Designing a minibinder for D-ribose pyranase

The target is D-ribose pyranase, an enzyme that interconverts the ring forms of ribose. The site spans helices, strands and loops on its surface, where many acidic side chains lie among small nonpolar ones.

Target sequence: MRTTGILHAQLALHIARLRHTDTFVVGDAGLPVPPGVPEVDLAVGFGIPRFAEVLDLILSEVAIEGAVRAVEAEGQDAGRWLAARFPDAEAVPHEELKSLTASARFIVRTGEASPYANVLLRAGVPF

Starting sequence of the 93-residue binder: DENLRLKRFQPLLAPFRDPRRGRRIRRYRAIFWDERTGRIAYFVYFSYELEEPFTRYLPDGEKRRISEEEFREMIRRHGGRKAERVLEELRRR

Backbone model:
Amino acid sequence: MRTTGILHAQLALHIARLRHTDTFVVGDAGLPVPPGVPEVDLAVGFGIPRFAEVLDLILSEVAIEGAVRAVEAEGQDAGRWLAARFPDAEAVPHEELKSLTASARFIVRTGEASPYANVLLRAGVPF
Amino acid sequence: DENLRLKRFQPLLAPFRDPRRGRRIRRYRAIFWDERTGRIAYFVYFSYELEEPFTRYLPDGEKRRISEEEFREMIRRHGGRKAERVLEELRRR
């Protein structure tokens, strides 16, 4: 049994398949999932799991070279959480962020209920 | 904290739409975590390009400016096997 890291088998699988420049999404409870995009649904209930908890677990395992967030997150709790993790994130209108998710390799669904807690991430290299 | 460790120290590249274009280091990020729990405790950023001071973020978004010497001490105390490499990288700048 693993002692640390990602325990969720489907999440671990999608993470392991990421290559340089692949994109994926970590999102709140309400983010739409486009047709054809795999969803890793972790949402047990509202606030369970939290967006930042899932995001930090992923950050501990994955090299991230770029991020895109909603401009509407500015001034929200999610905006502060994202600024701490991705100070260089590109900000776009939420509707544009939703359209960009169509090209993601997968979307991780959290139980987060705070508005605009969504981020598109680009995988980097650890070397 | 005795369980606090440097998890990762890495350059952050300038954002651009085509990642195959020339790469330019915009910032450095250091991630410190509680090794026992695997939870992130701090993010620390600094930038020579942007002339930004060393800044420590808590996971909730709260931030505090720190000195370079304070960051070097965090690296010495918590960097383990990575400490020498990180301190050498800082000296090159």
């Amino acid at each position: 049994m693993r002692t640390t890291g990602i325990l969720h088998a489907q999440l671990a699988l999608h993470i392991a398949r990421l290559r340089h420049t692949d994109t994926f999404v970590v999102g709140d409870a309400g983010l739409p999932v486009p047709p054809g995009v795999p969803e890793v649904d972790l949402a047990v209930g509202f606030g369970i799991p939290r967006f930042a908890e899932v995001l930090d677990l992923i950050l501990s395992e994955v090299a991230i070279e770029g991020a895109v967030r909603a401009v509407e997150a500015e001034g929200q709790d999610a905006g502060r959480w994202l600024a701490a993790r991705f100070p260089d994130a590109e900000a776009v209108p939420h509707e544009e962020l939703k359209s960009l998710t169509a090209s993601a390799r997968f979307i991780v669904r959290t139980g987060e209920a705070s508005p605009y807690a969504n981020v598109l991430l680009r995988a980097g290299v650890p070397f | 904290d005795e369980n606090l460790r440097l998890k990762r120290f890495q350059p952050l590249l300038a954002p651009f739409r085509d990642p195959r274009r020339g790469r330019r280091i915009r910032r450095y990020r250091a991630i410190f975590w509680d090794e026992r729990t695997g939870r992130i405790a701090y993010f620390v950023y600094f930038s020579y390009e942007l002339e930004e001071p060393f800044t420590r973020y808590l996971p909730d978004g709260e931030k505090r400016r720190i000195s370079e010497e304070e960051f070097r001490e965090m690296i010495r105390r918590h960097g383990g096997r990575k400490a020498e490499r990180v301190l050498e990288e800082l000296r090159r700048r």

All structures and binding outcomes here are computed predictions, not measurements. Each candidate adds a mutation to the parent, the best design so far, and is carried forward only if it is predicted to bind better.

Q: What does Y45Q, in the binder's third strand, do?

A: Computed binding goes down sharply. Tyr45 packs against target Ala84 and Pro87 and hydrogen-bonds to the target backbone at Ala84 and Arg85. With glutamine, the complex cannot be modelled reliably, suggesting that a polar group without the ring is insufficient.

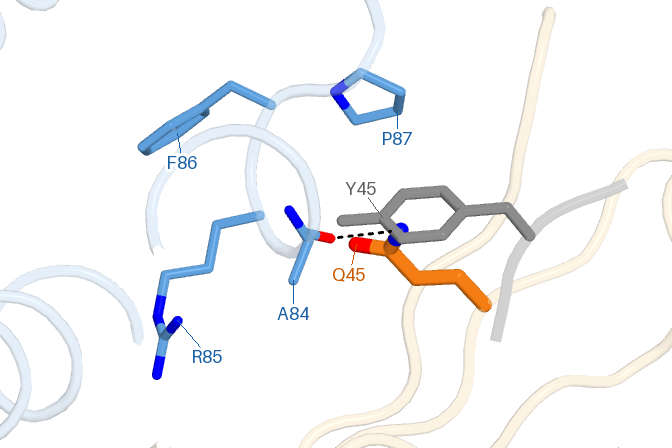
Y45Q, with the old side chain gray, the new one orange, and target Ala84, Arg85, Phe86 and Pro87 blue. Each close-up shows one of several predicted models, with close polar atoms joined by dashes; the text counts only contacts that most of the models share.

Q: How does Y45R fare at the same position?

A: This candidate is predicted to bind far worse, and no dependable pose emerges. Arginine can donate hydrogen bonds, but its flexible, charged chain probably cannot reproduce the tyrosine's fit against target Ala84 and Pro87.

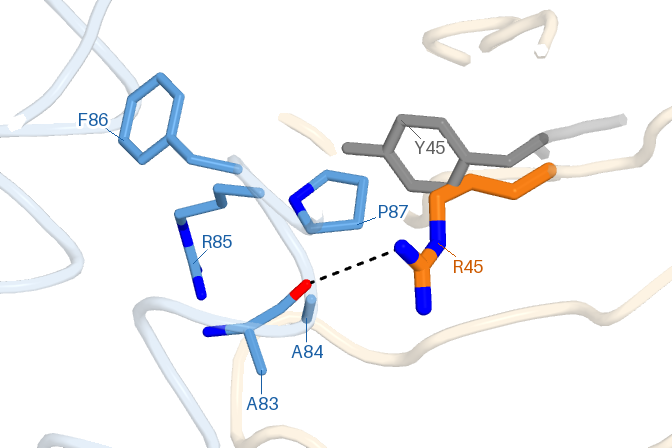
Y45R beside target residues Ala83 through Pro87.

Q: What follows from W33Q, in the second strand?

A: Computed binding goes up, and this candidate becomes the parent. Trp33 rests on target Ser60, whereas Gln33 makes no lasting contact. Binder Phe43 gains packing on target Ala84, while binder Arg26 stops packing on target Asp88. Removing bulk may let the binder settle differently, but the contacts do not clearly explain the gain.

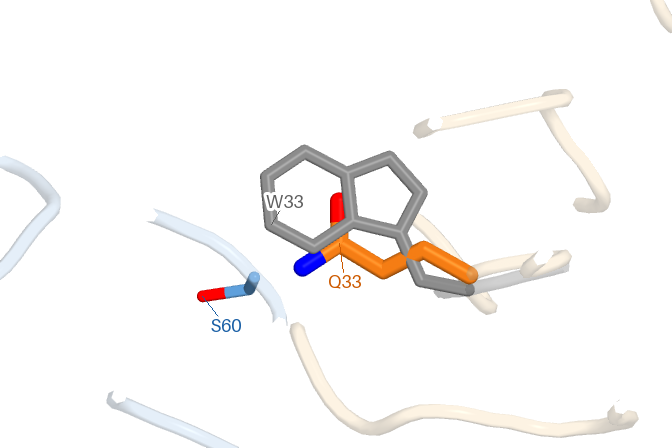
W33Q with target Ser60.

Q: What is the effect of F43I, in the third strand?

A: The candidate is predicted to bind much worse. Phe43 lies against target Leu59, Ala84 and Arg85, and with isoleucine the binder's placement becomes uncertain. A branched hydrophobic side chain apparently cannot stand in for the flat ring.

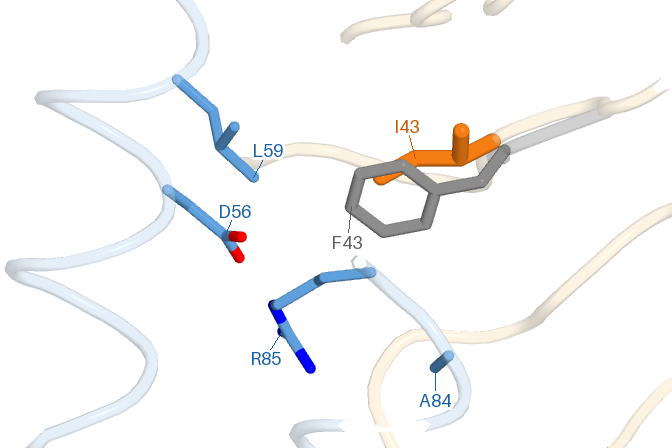
F43I with target Asp56, Leu59, Ala84 and Arg85.

Q: What happens with F16W, in the loop after the first strand?

A: It is predicted to bind better, so F16W joins W33Q in the parent. Both rings pack against target Gly66, Ala67, Val68 and Arg122, but the larger indole probably covers this patch more fully. Packing also appears between binder Leu12 and target Glu65, and returns between binder Arg26 and target Asp88.

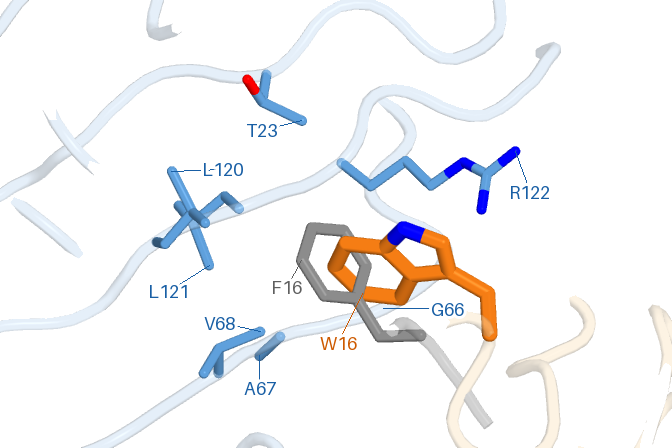
F16W with target residues including Gly66, Ala67, Val68 and Arg122.

Q: F43Y adds a hydroxyl to a third-strand ring. What results?

A: Computed binding goes down steeply. Tyr43 forms hydrogen bonds with target Asp56 and Arg85 and still packs on Arg85, but loses the phenylalanine's contact with target Ala84. The new bonds may not repay the cost of shifting the ring and drawing a hydroxyl out of water.

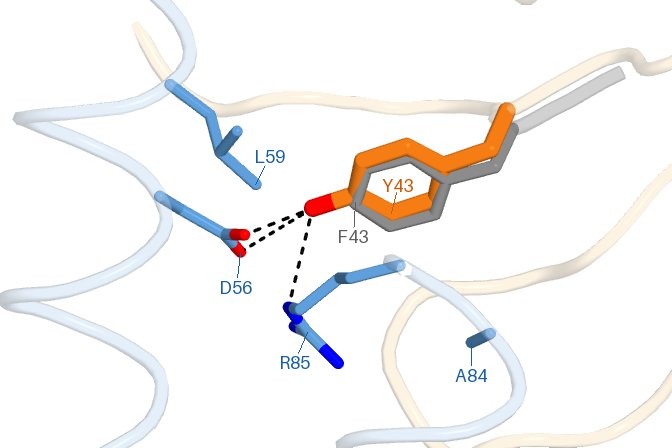
F43Y with target Asp56, Leu59, Ala84 and Arg85.

Q: How does the loop mutation W16Y compare with the parent?

A: It is predicted to bind worse. Tyr16 keeps target Val68 but lets go of Gly66, Ala67 and Arg122. A new hydrogen bond from binder Ala14's backbone to target Arg122 does not make up the difference. Since tryptophan outperforms both smaller rings, broad coverage seems to matter here.

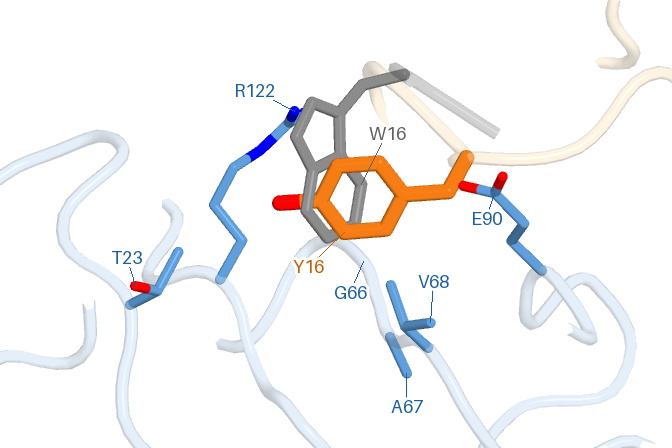
W16Y with target residues including Gly66, Ala67, Val68 and Arg122.

Q: What does L12D do in the first strand?

A: Computed binding goes far down. Leu12 packs against target Glu65, which aspartate only grazes, plausibly because like charges repel. Binder Leu13 and Arg23 also lose their bonds to that glutamate, although binder Ala14 gains a backbone hydrogen bond to it.

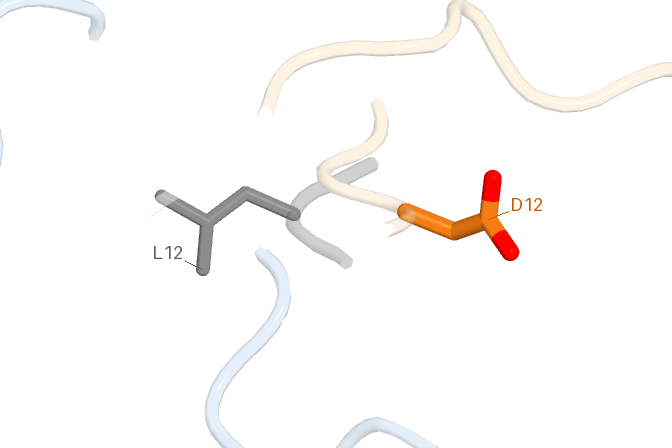
L12D, with the old binder overlaid on the new pose.

Q: R26K exchanges one positive side chain for another in the second strand. How does it fare?

A: The lysine candidate is predicted to bind far worse. Like arginine, it packs on target Asp88 and forms a salt bridge with it. Binder Leu12 loses its packing on target Glu65, but the contacts leave so large a drop unexplained.

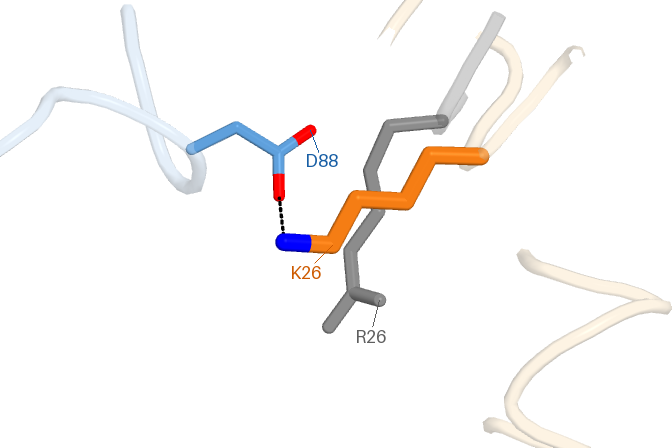
R26K with target Asp88.

Q: What comes of R23A, in the loop before the second strand?

A: Computed binding goes down by a wide margin. Arg23 hydrogen-bonds to target His20 and forms a salt bridge with target Glu65, while alanine holds no steady contact. Binder Leu12 and Leu13 lose their hold on that glutamate too. These interactions seem to outweigh any repulsion between the arginine and nearby target Arg122.

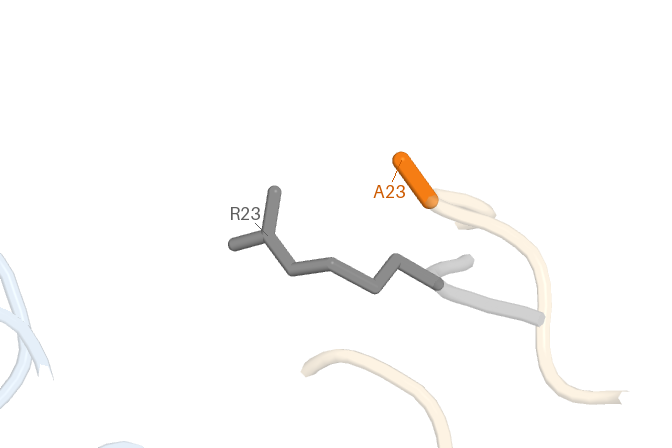
R23A, with the old binder superimposed on the new pose.

Q: Y45W puts a larger ring in the third strand. What is the outcome?

A: It is predicted to bind much worse. Trp45 packs on target Arg85 and Pro87, but lacks the tyrosine's hydrogen bonds to the backbone and its packing on target Ala84. Binder Leu13 also leaves target Glu65. Together with Y45Q and Y45R, this suggests the position needs both tyrosine's ring and its hydroxyl.

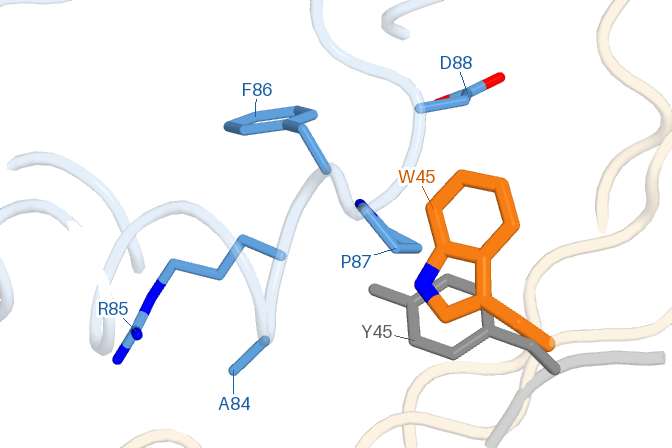
Y45W beside target residues Ala84 through Asp88.

Q: What about G61W, in the fifth strand?

A: Computed binding goes down greatly. Gly61 only brushes target Arg80 and Ala84, and the tryptophan candidate has no trustworthy pose. There may be no room for the ring, or the binder's fold may need glycine's backbone freedom.

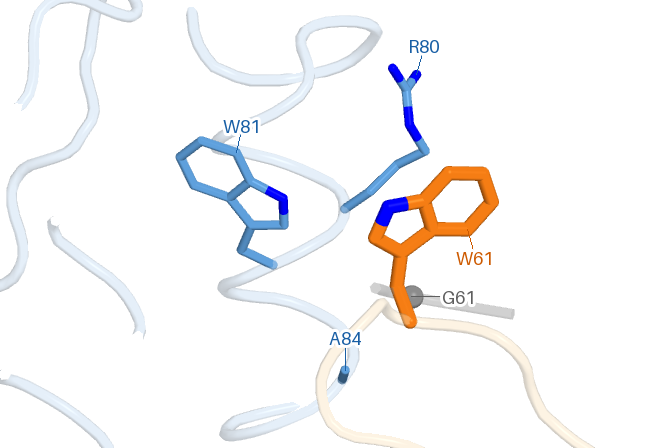
G61W with target Arg80, Trp81 and Ala84.

Q: How does L12E, in the first strand, turn out?

A: This candidate is predicted to bind far worse. Glu12 gives up the leucine's packing on target Glu65 and barely reaches target Ile64. Binder Leu13 loses target Glu65, and binder Trp16 loses target Val68. As with aspartate, a negative charge seems ill suited beside the target's glutamate.

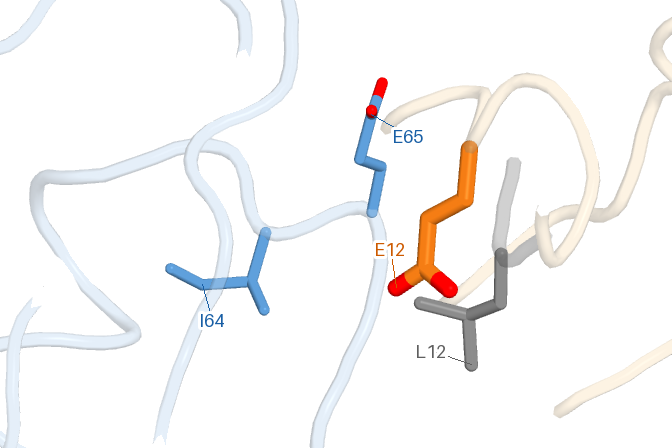
L12E with target Ile64 and Glu65.

Q: One residue further along, what does L13H do?

A: Computed binding goes down sharply. Leu13 packs on target Glu65 and shares a backbone-to-backbone hydrogen bond with it, whereas histidine makes no persistent contact. Binder Leu12 and Arg23 also lose that glutamate, so Leu13 probably helps align this whole segment.

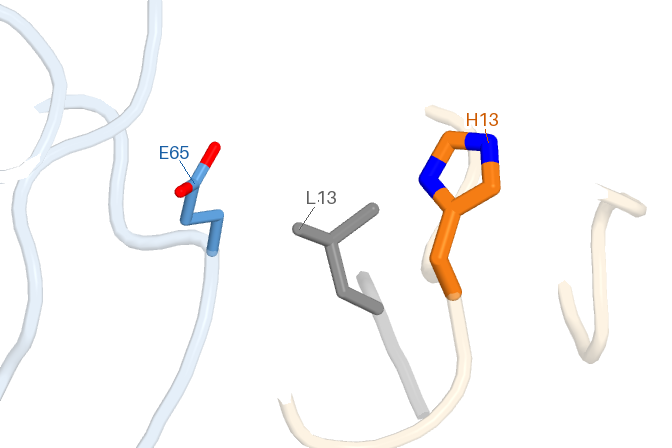
L13H with target Glu65.

Q: I31V trims one carbon from a second-strand side chain. What is the effect?

A: The candidate is predicted to bind much worse. Ile31 only skims target Leu59, and valine has no stable target contact. Target Glu65 loses its packing with binder Leu12 and its backbone bond to binder Leu13. The direct contact hardly explains the loss; isoleucine may support the binder's own shape.

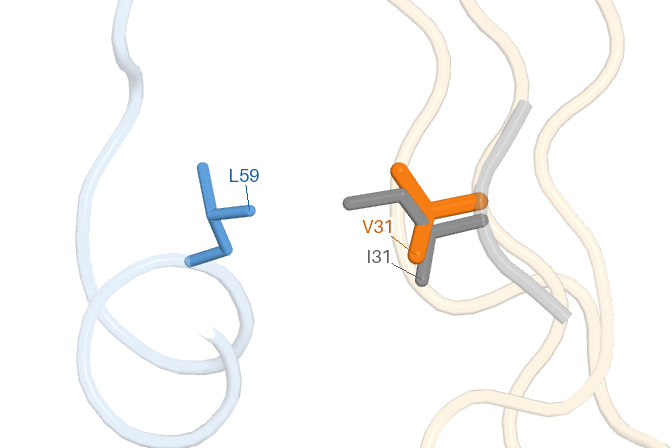
I31V with target Leu59.

Q: What happens with R17N, in the loop next to binder Trp16?

A: Computed binding goes down steeply. Arg17 forms salt bridges with target Glu90 and Glu96 and packs against target Glu90 and Leu100. Asparagine keeps only a faint contact with Glu90, presumably lacking both the reach and the charge.

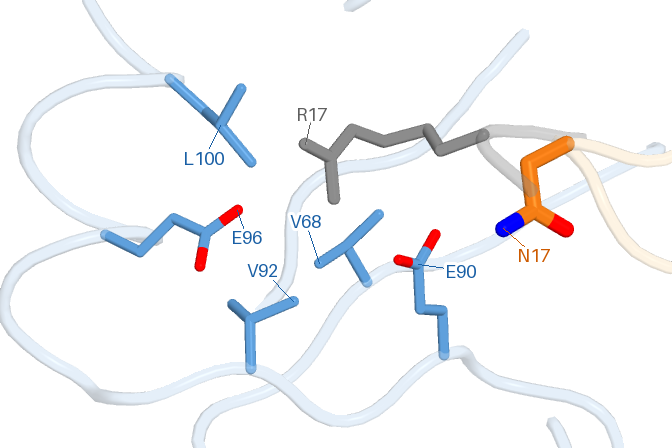
R17N with target Val68, Glu90, Val92, Glu96 and Leu100.

The best design overall carries W33Q and F16W. It is predicted to bind far better than the starting design, and its interface is modelled with confidence.

Final sequence: DENLRLKRFQPLLAPWRDPRRGRRIRRYRAIFQDERTGRIAYFVYFSYELEEPFTRYLPDGEKRRISEEEFREMIRRHGGRKAERVLEELRRR

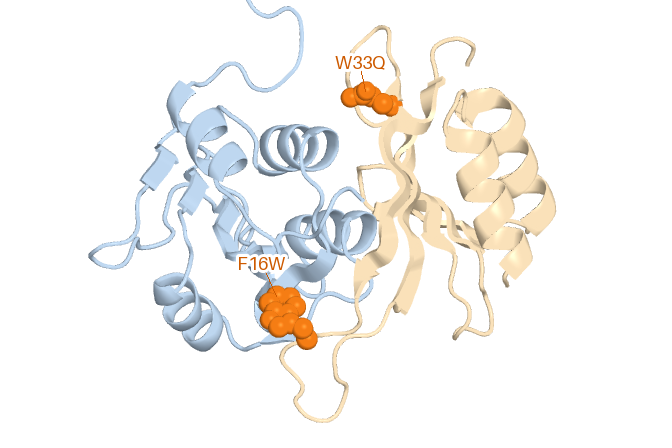
The final complex, with the target pale blue, the binder pale orange, and the side chains changed by W33Q and F16W as orange spheres.

For this target, the predictions favor a particular aromatic side chain at each of three binder positions: tryptophan at 16 to cover target Gly66 to Val68 and Arg122, phenylalanine at 43 against target Ala84 and Arg85, and tyrosine at 45 to pack there while bonding to the backbone. They favor arginines at binder positions 17, 23 and 26, facing the target's Glu90 and Glu96 pair, Glu65 and Asp88 respectively. Binder Leu12 and Leu13 supply nonpolar packing on target Glu65, with Leu13 adding a backbone hydrogen bond.

The predictions disfavor acidic residues at binder position 12 and tryptophan at 33 or 61. They also argue against assuming that small changes are safe: R26K, I31V and F43Y all send computed binding far down, even where a salt bridge survives or hydrogen bonds are added.